# Nanobody replacements against a RelE/ParE family toxin

The target is a bacterial toxin of the RelE/ParE family, part of a type II toxin-antitoxin system. The binding site spans a strand and two helical stretches, mixing hydrophobic side chains with glutamates.

Target sequence: MPIIYKIHLARNAERDIEYIFAYLMRERPSAAAKFIYKLEASPARLNYNPARFPKIRERTTRRHTYRRFLFLSYRLVYRIHRNKVLLLRVFHQAQLLRDLE

Starting nanobody, numbered sequentially: QVQLVESGGGLVQAGASLRLSCAASGSELSIFLGVMGWYRQAPGKQRELVAAINNLNGKTNYADSVKGRFTISRDRAKNMVYLQMNSLKPEDTAVYYCNFYGNSYRGIINSWGQGTQVTVSS

Modelled complex:
């Protein structure tokens, strides 16, 4: 029987999404639409077997296991806690990971 | 999936105010990215848009008939959307429905609440 995980959206991830969307809307409205479409589709793949995606390579000071899902030029950083997937941050792939929680 | 529950309807006199509330529950990401709004349907008429708000960026739009009198707002932490209705007129009498429009990995979500009656007497 497969475990279905609940997707929780952390405050920092909300702020990341707001910032990226606003930036794209000013310069490339079609890219903003694609960003939202891909973003919404991507986390649904995490409600089943979310441990299948790679751990992040960066060292962290926290004891948690952080994983990432790639979409477009972005990383969706998350961790698994019990039956939840905590969506923590959305970074451009060139950005340094900071303040995961 | 997104579920919607309205509240706040009632019977009031012309010139009065009411505040409608809509609570959204279900997929947190879908709610965060979606559009919520209020539609109304008077007897014998088609359902019409009253006001909508984009949850992501807070942009609003309004039917011409309610501009300046009605205000849509959101409380993102509670997944609530509100419709403040001021200077009510008898022609505002209708069943008011909360609506959610957005995407999920399974396609478009277009969810409706049960409706709440607003009656404005002269």

All structures and effects come from computational prediction, and none is confirmed by experiment. Each design makes replacements in the nanobody and is compared with the baseline, the best design so far.

## Phenylalanine 32 to leucine, tyrosine 105 to tryptophan

Phe32 in CDR1 packs against target Leu9, Glu14, Ile17 and Glu18, while Tyr105 in CDR3 grazes target Ala41 and Ala44. With both replaced, predicted affinity falls. No reliable pose emerges; leucine may underfill the ring's space, but either change could be responsible.

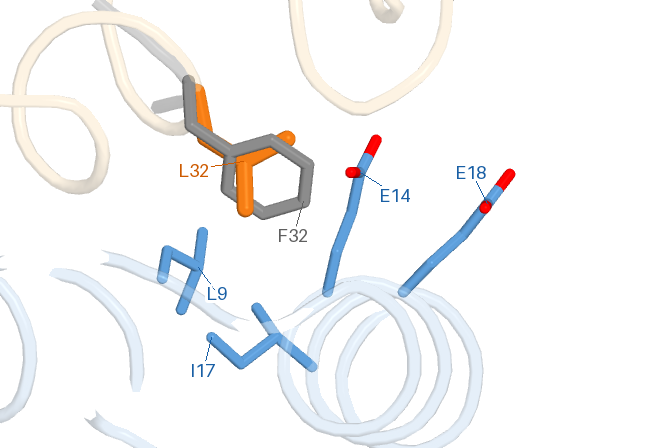
Phenylalanine 32 to leucine near target Leu9, Glu14, Ile17 and Glu18, with the old side chain gray, the new one orange and target residues blue. Only one of the repeated predictions is pictured each time, with dashes for its possible hydrogen bonds; the text follows the consensus of the predictions, so the two can differ.

## Glutamate 28 to tyrosine, leucine 33 to arginine

In CDR1, Glu28 hydrogen-bonds to target His8 and the Leu9 backbone, and Leu33 rests on target Ile36, Leu39 and Glu40. The pair is predicted to destabilize the complex severely. The binding mode becomes uncertain, plausibly because a carboxylate is lost and a charge enters a largely hydrophobic patch.

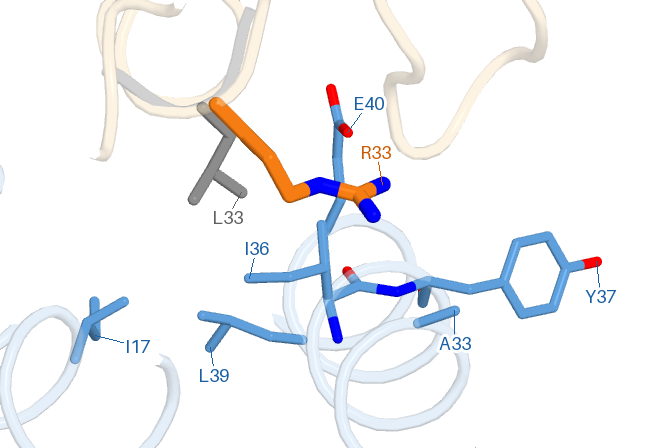
Leucine 33 to arginine, overlaid on the baseline pose near target Ile36, Leu39 and Glu40.

## Leucine 56 to isoleucine, tyrosine 105 to tryptophan

Leu56 in CDR2 lies against target Glu18 and Phe21, and Tyr105 is at the edge of the interface. Predicted affinity falls sharply. Isoleucine branches closer to the backbone and may fit differently, but without a dependable pose its effect cannot be separated from tryptophan's.

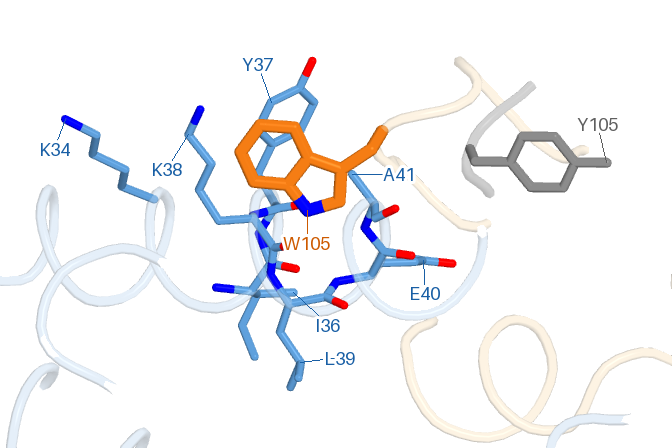
Tyrosine 105 to tryptophan, overlaid on the baseline pose near target Tyr37, Glu40 and Ala41.

## Glutamate 28 to tyrosine, tyrosine 105 to tryptophan

Glu28 bonds to the target strand, whereas Tyr105 makes only marginal contact. This combination is predicted to be strongly deleterious, and its placement is unresolved. Tyrosine probably cannot reproduce the carboxylate's hydrogen bonds, although tryptophan may also contribute.

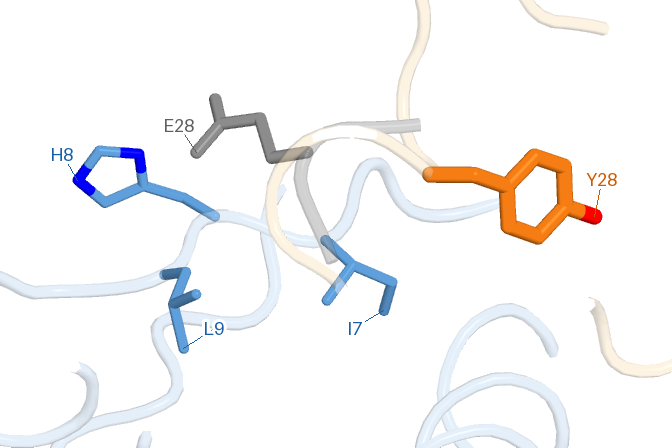
Glutamate 28 to tyrosine, overlaid on the baseline pose near target Ile7, His8 and Leu9.

## Serine 30 to arginine, leucine 33 to tryptophan

Ser30 in CDR1 hydrogen-bonds to target Glu40, which Leu33 also touches. A large fall in predicted affinity follows these replacements. Arginine could in principle pair with the glutamate, but no credible pose forms, perhaps because two bulky side chains crowd the loop.

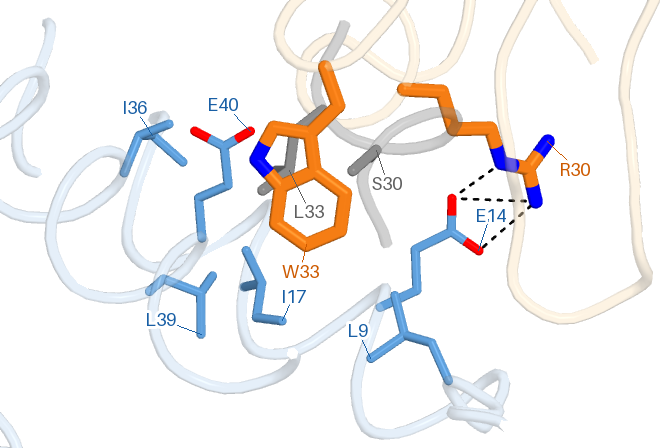
Serine 30 to arginine and leucine 33 to tryptophan near target Ile36, Leu39 and Glu40.

## Leucine 33 to tyrosine

Only Leu33 changes here, at its contact with target Ile36, Leu39 and Glu40. Tyrosine is predicted to destabilize the complex greatly. The pose is uncertain, and the likely explanation is that this surface suits a compact aliphatic group better than a polar-tipped ring.

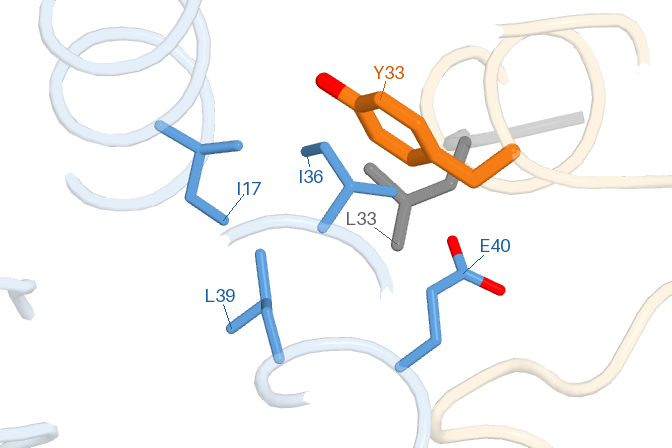
Leucine 33 to tyrosine near target Ile17, Ile36, Leu39 and Glu40.

## Leucine 33 to proline

The same leucine, which packs against the target helix, becomes proline. Predicted affinity again falls steeply, with no trustworthy pose. Proline has less reach and constrains the backbone, suggesting that nonpolar character alone is insufficient.

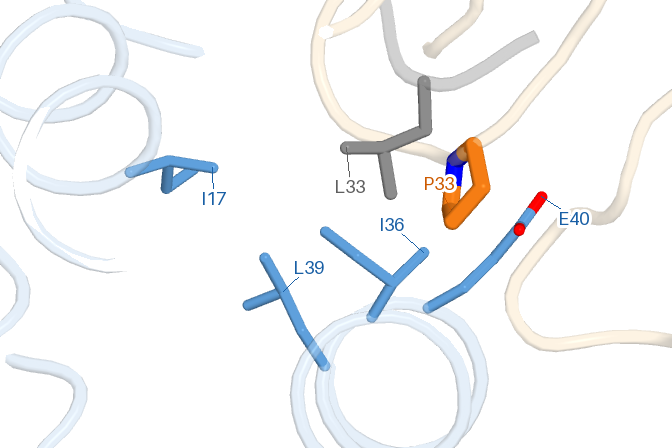
Leucine 33 to proline, overlaid on the baseline pose near target Ile36, Leu39 and Glu40.

## Glycine 102 to lysine, arginine 106 to leucine

Neither Gly102 nor Arg106, both in CDR3, contacts the target consistently. Predicted affinity rises, and this design becomes the baseline. Lys102 packs against target Glu40 and forms a salt bridge with it, while Leu106 makes no persistent contact. The charge pair probably outweighs the contacts lost by Phe32 with target Glu18 and by Leu33 with target Leu39, though this design does not isolate it.

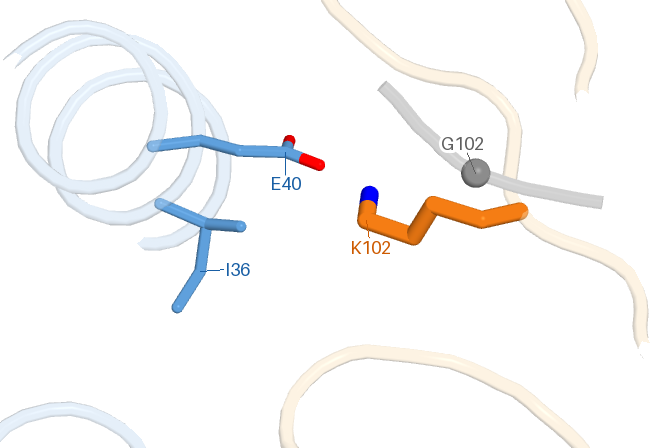
Glycine 102 to lysine near target Ile36 and Glu40.

## Phenylalanine 32 to asparagine

Phe32 now sits against target Leu9, Glu14 and Ile17. Its replacement is predicted to be highly deleterious. The nanobody has no well-defined placement, presumably because a small polar amide cannot cover the hydrophobic surface as the ring does.

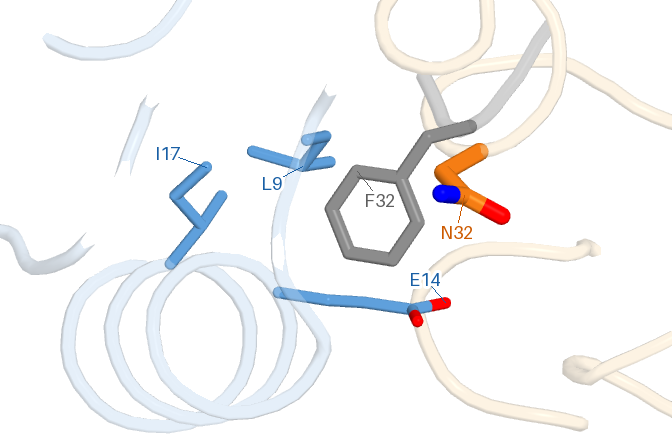
Phenylalanine 32 to asparagine near target Leu9, Glu14 and Ile17.

## Serine 104 to glycine

In the baseline, Ser104 in CDR3 only brushes target Tyr37 and Glu40. Glycine is predicted to stabilize the complex and is carried forward. Its own contacts remain marginal, but Tyr105 gains a backbone hydrogen bond to target Glu40, and Leu56 reaches target Ile36. Added backbone freedom may let the loop settle more closely.

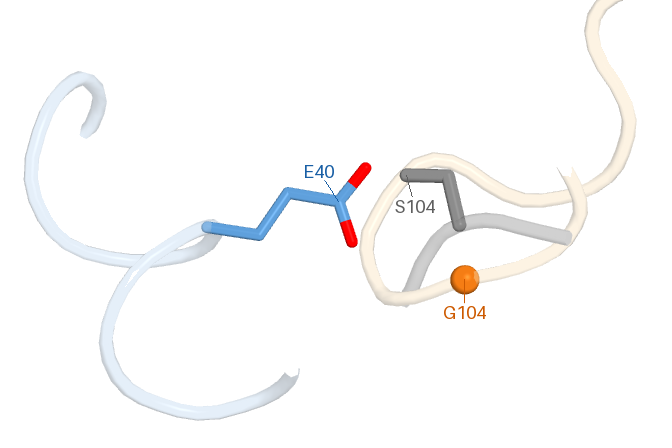
Serine 104 to glycine near target Glu40.

## Tyrosine 105 to isoleucine

Besides its backbone bond, Tyr105 now packs against target Tyr37, Glu40 and Ala41. With isoleucine, predicted affinity falls markedly. Packing on Glu40 and Ala41 persists, but the Tyr37 contact and the hydrogen bond disappear. The phenol ring seems to provide reach and shape that a branched side chain lacks.

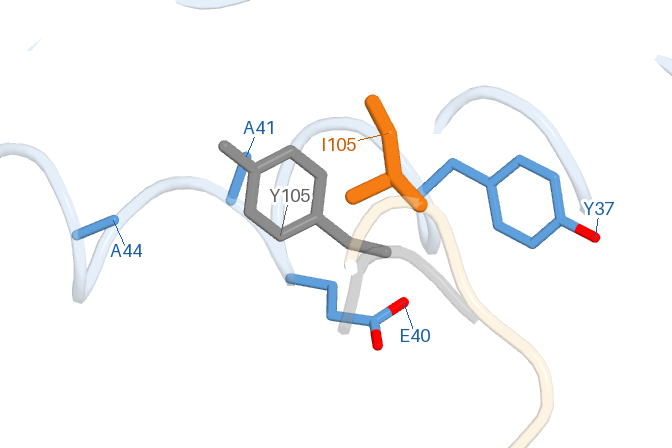
Tyrosine 105 to isoleucine near target Tyr37, Glu40, Ala41 and Ala44.

## Serine 30 to leucine, lysine 59 to arginine

Ser30 no longer holds a consistent target contact, and Lys59 in CDR2 has none either. The pair is predicted to be beneficial, and both replacements enter the baseline. Leu30 just grazes target Glu40 and Arg59 makes no lasting contact, so the contacts do not explain the gain.

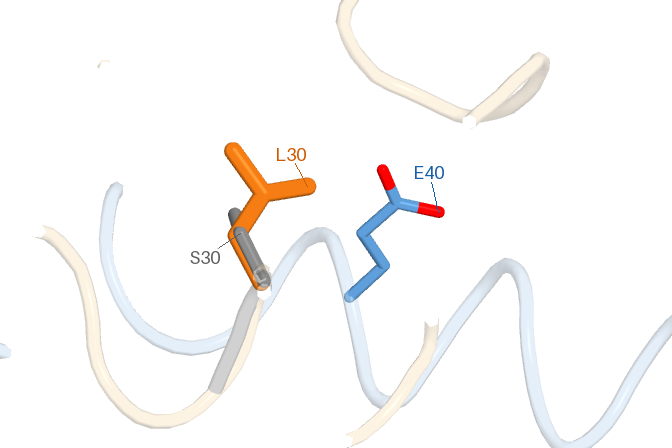
Serine 30 to leucine near target Glu40.

## Phenylalanine 32 to serine, tyrosine 105 to isoleucine

Phe32 covers target Leu9, Glu14 and Ile17, and Tyr105 covers target Tyr37, Glu40 and Ala41. Replacing both is predicted to destabilize the complex severely. No convincing pose remains, consistent with the earlier losses on removing either ring.

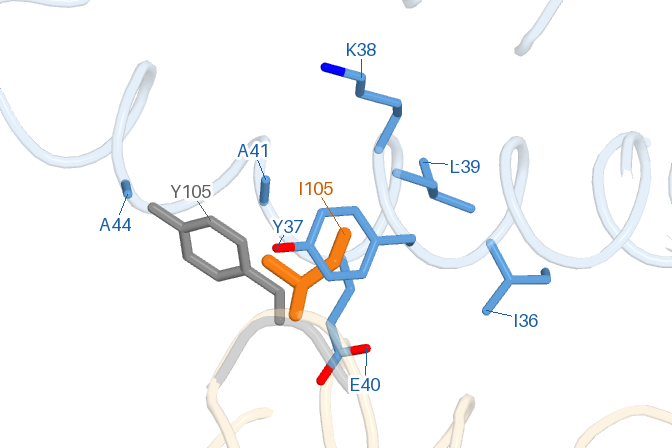
Tyrosine 105 to isoleucine, overlaid on the baseline pose near target Tyr37, Glu40 and Ala41.

## Glycine 104 to serine, leucine 106 to arginine

Gly104 lightly touches target Tyr37 and Glu40, and Leu106 grazes the same glutamate. Restoring the starting residues lowers predicted affinity. Ser104 hydrogen-bonds to target Glu40 and Arg106 brushes target Ala44, but Tyr105 loses its backbone bond. The new bond apparently does not compensate for the altered loop.

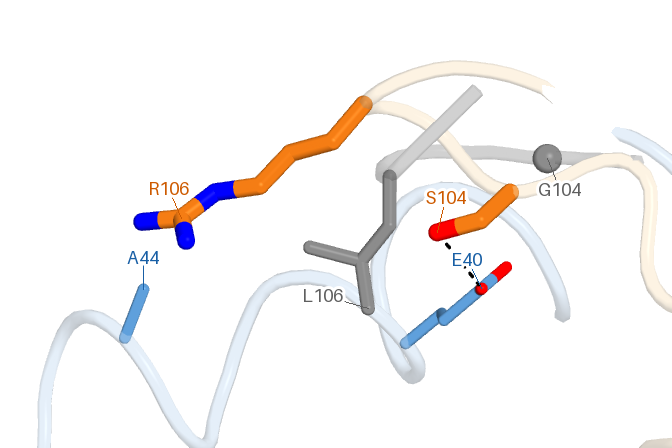
Glycine 104 to serine and leucine 106 to arginine near target Glu40 and Ala44.

## Lysine 102 to leucine

Lys102 supplies both packing and a salt bridge to target Glu40. Predicted affinity falls substantially with leucine, which hardly reaches that residue. Tyr105 also stops packing on target Glu40, and new contacts of Leu30 with target Glu40 and Phe32 with target Glu18 do not offset the loss. This single replacement supports a central role for lysine's charge and length.

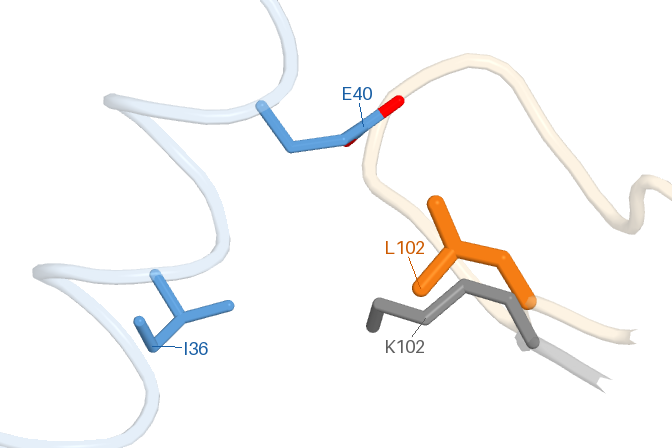
Lysine 102 to leucine near target Ile36 and Glu40.

## Phenylalanine 32 to tryptophan, glycine 104 to serine

Phe32 packs on target Leu9, Glu14 and Ile17, while Gly104 has only glancing contacts. Together the replacements are predicted to be strongly deleterious. Trp32 keeps those partners and adds target Glu18, and Ser104 remains peripheral, but Leu56 loses target Glu18 and Ile36. The larger ring may displace CDR2, although serine could share the responsibility.

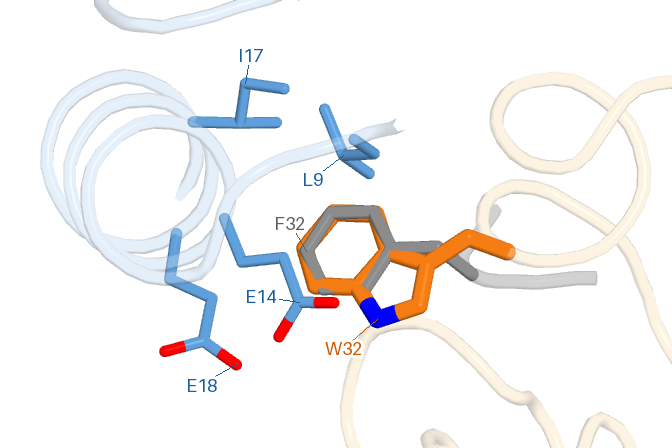
Phenylalanine 32 to tryptophan near target Leu9, Glu14, Ile17 and Glu18.

## Final design and interface requirements

The best design carries Leu30, Arg59, Lys102, Gly104 and Leu106. Its predicted affinity is far above that of the starting nanobody, and its interface is modelled with confidence.

Final sequence: QVQLVESGGGLVQAGASLRLSCAASGSELLIFLGVMGWYRQAPGKQRELVAAINNLNGRTNYADSVKGRFTISRDRAKNMVYLQMNSLKPEDTAVYYCNFYKNGYLGIINSWGQGTQVTVSS

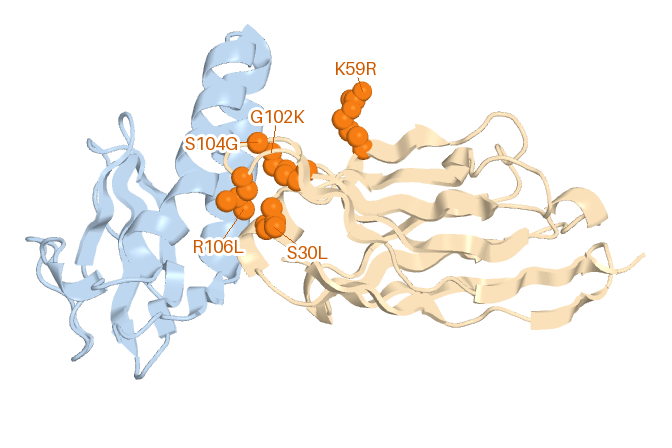
The final complex, with the target pale blue, the nanobody pale orange and side chains that differ from the start as orange spheres.

The predictions favor closely fitted hydrophobic side chains in the nanobody: Phe32 on target Leu9, Glu14 and Ile17, and Leu33 on target Ile36 and Glu40. Leu29 adds packing on target Leu9, Leu39 and Pro43, and Leu56 on target Glu18, Phe21 and Ile36. Polar contacts come from Glu28 at the target strand and framework Arg76 in a salt bridge with target Glu18. Of these supporting positions, 29 and 76 are untested, and 28 and 56 are changed only in pairs.

In CDR3, the predictions favor a long positive side chain at 102 facing target Glu40, a flexible glycine at 104, and tyrosine at 105 reaching target Tyr37. They disfavor a small polar residue at 32, tyrosine or proline at 33, and aliphatic replacements for Lys102 or Tyr105. Every design that introduces tryptophan also loses predicted affinity, though always alongside another replacement.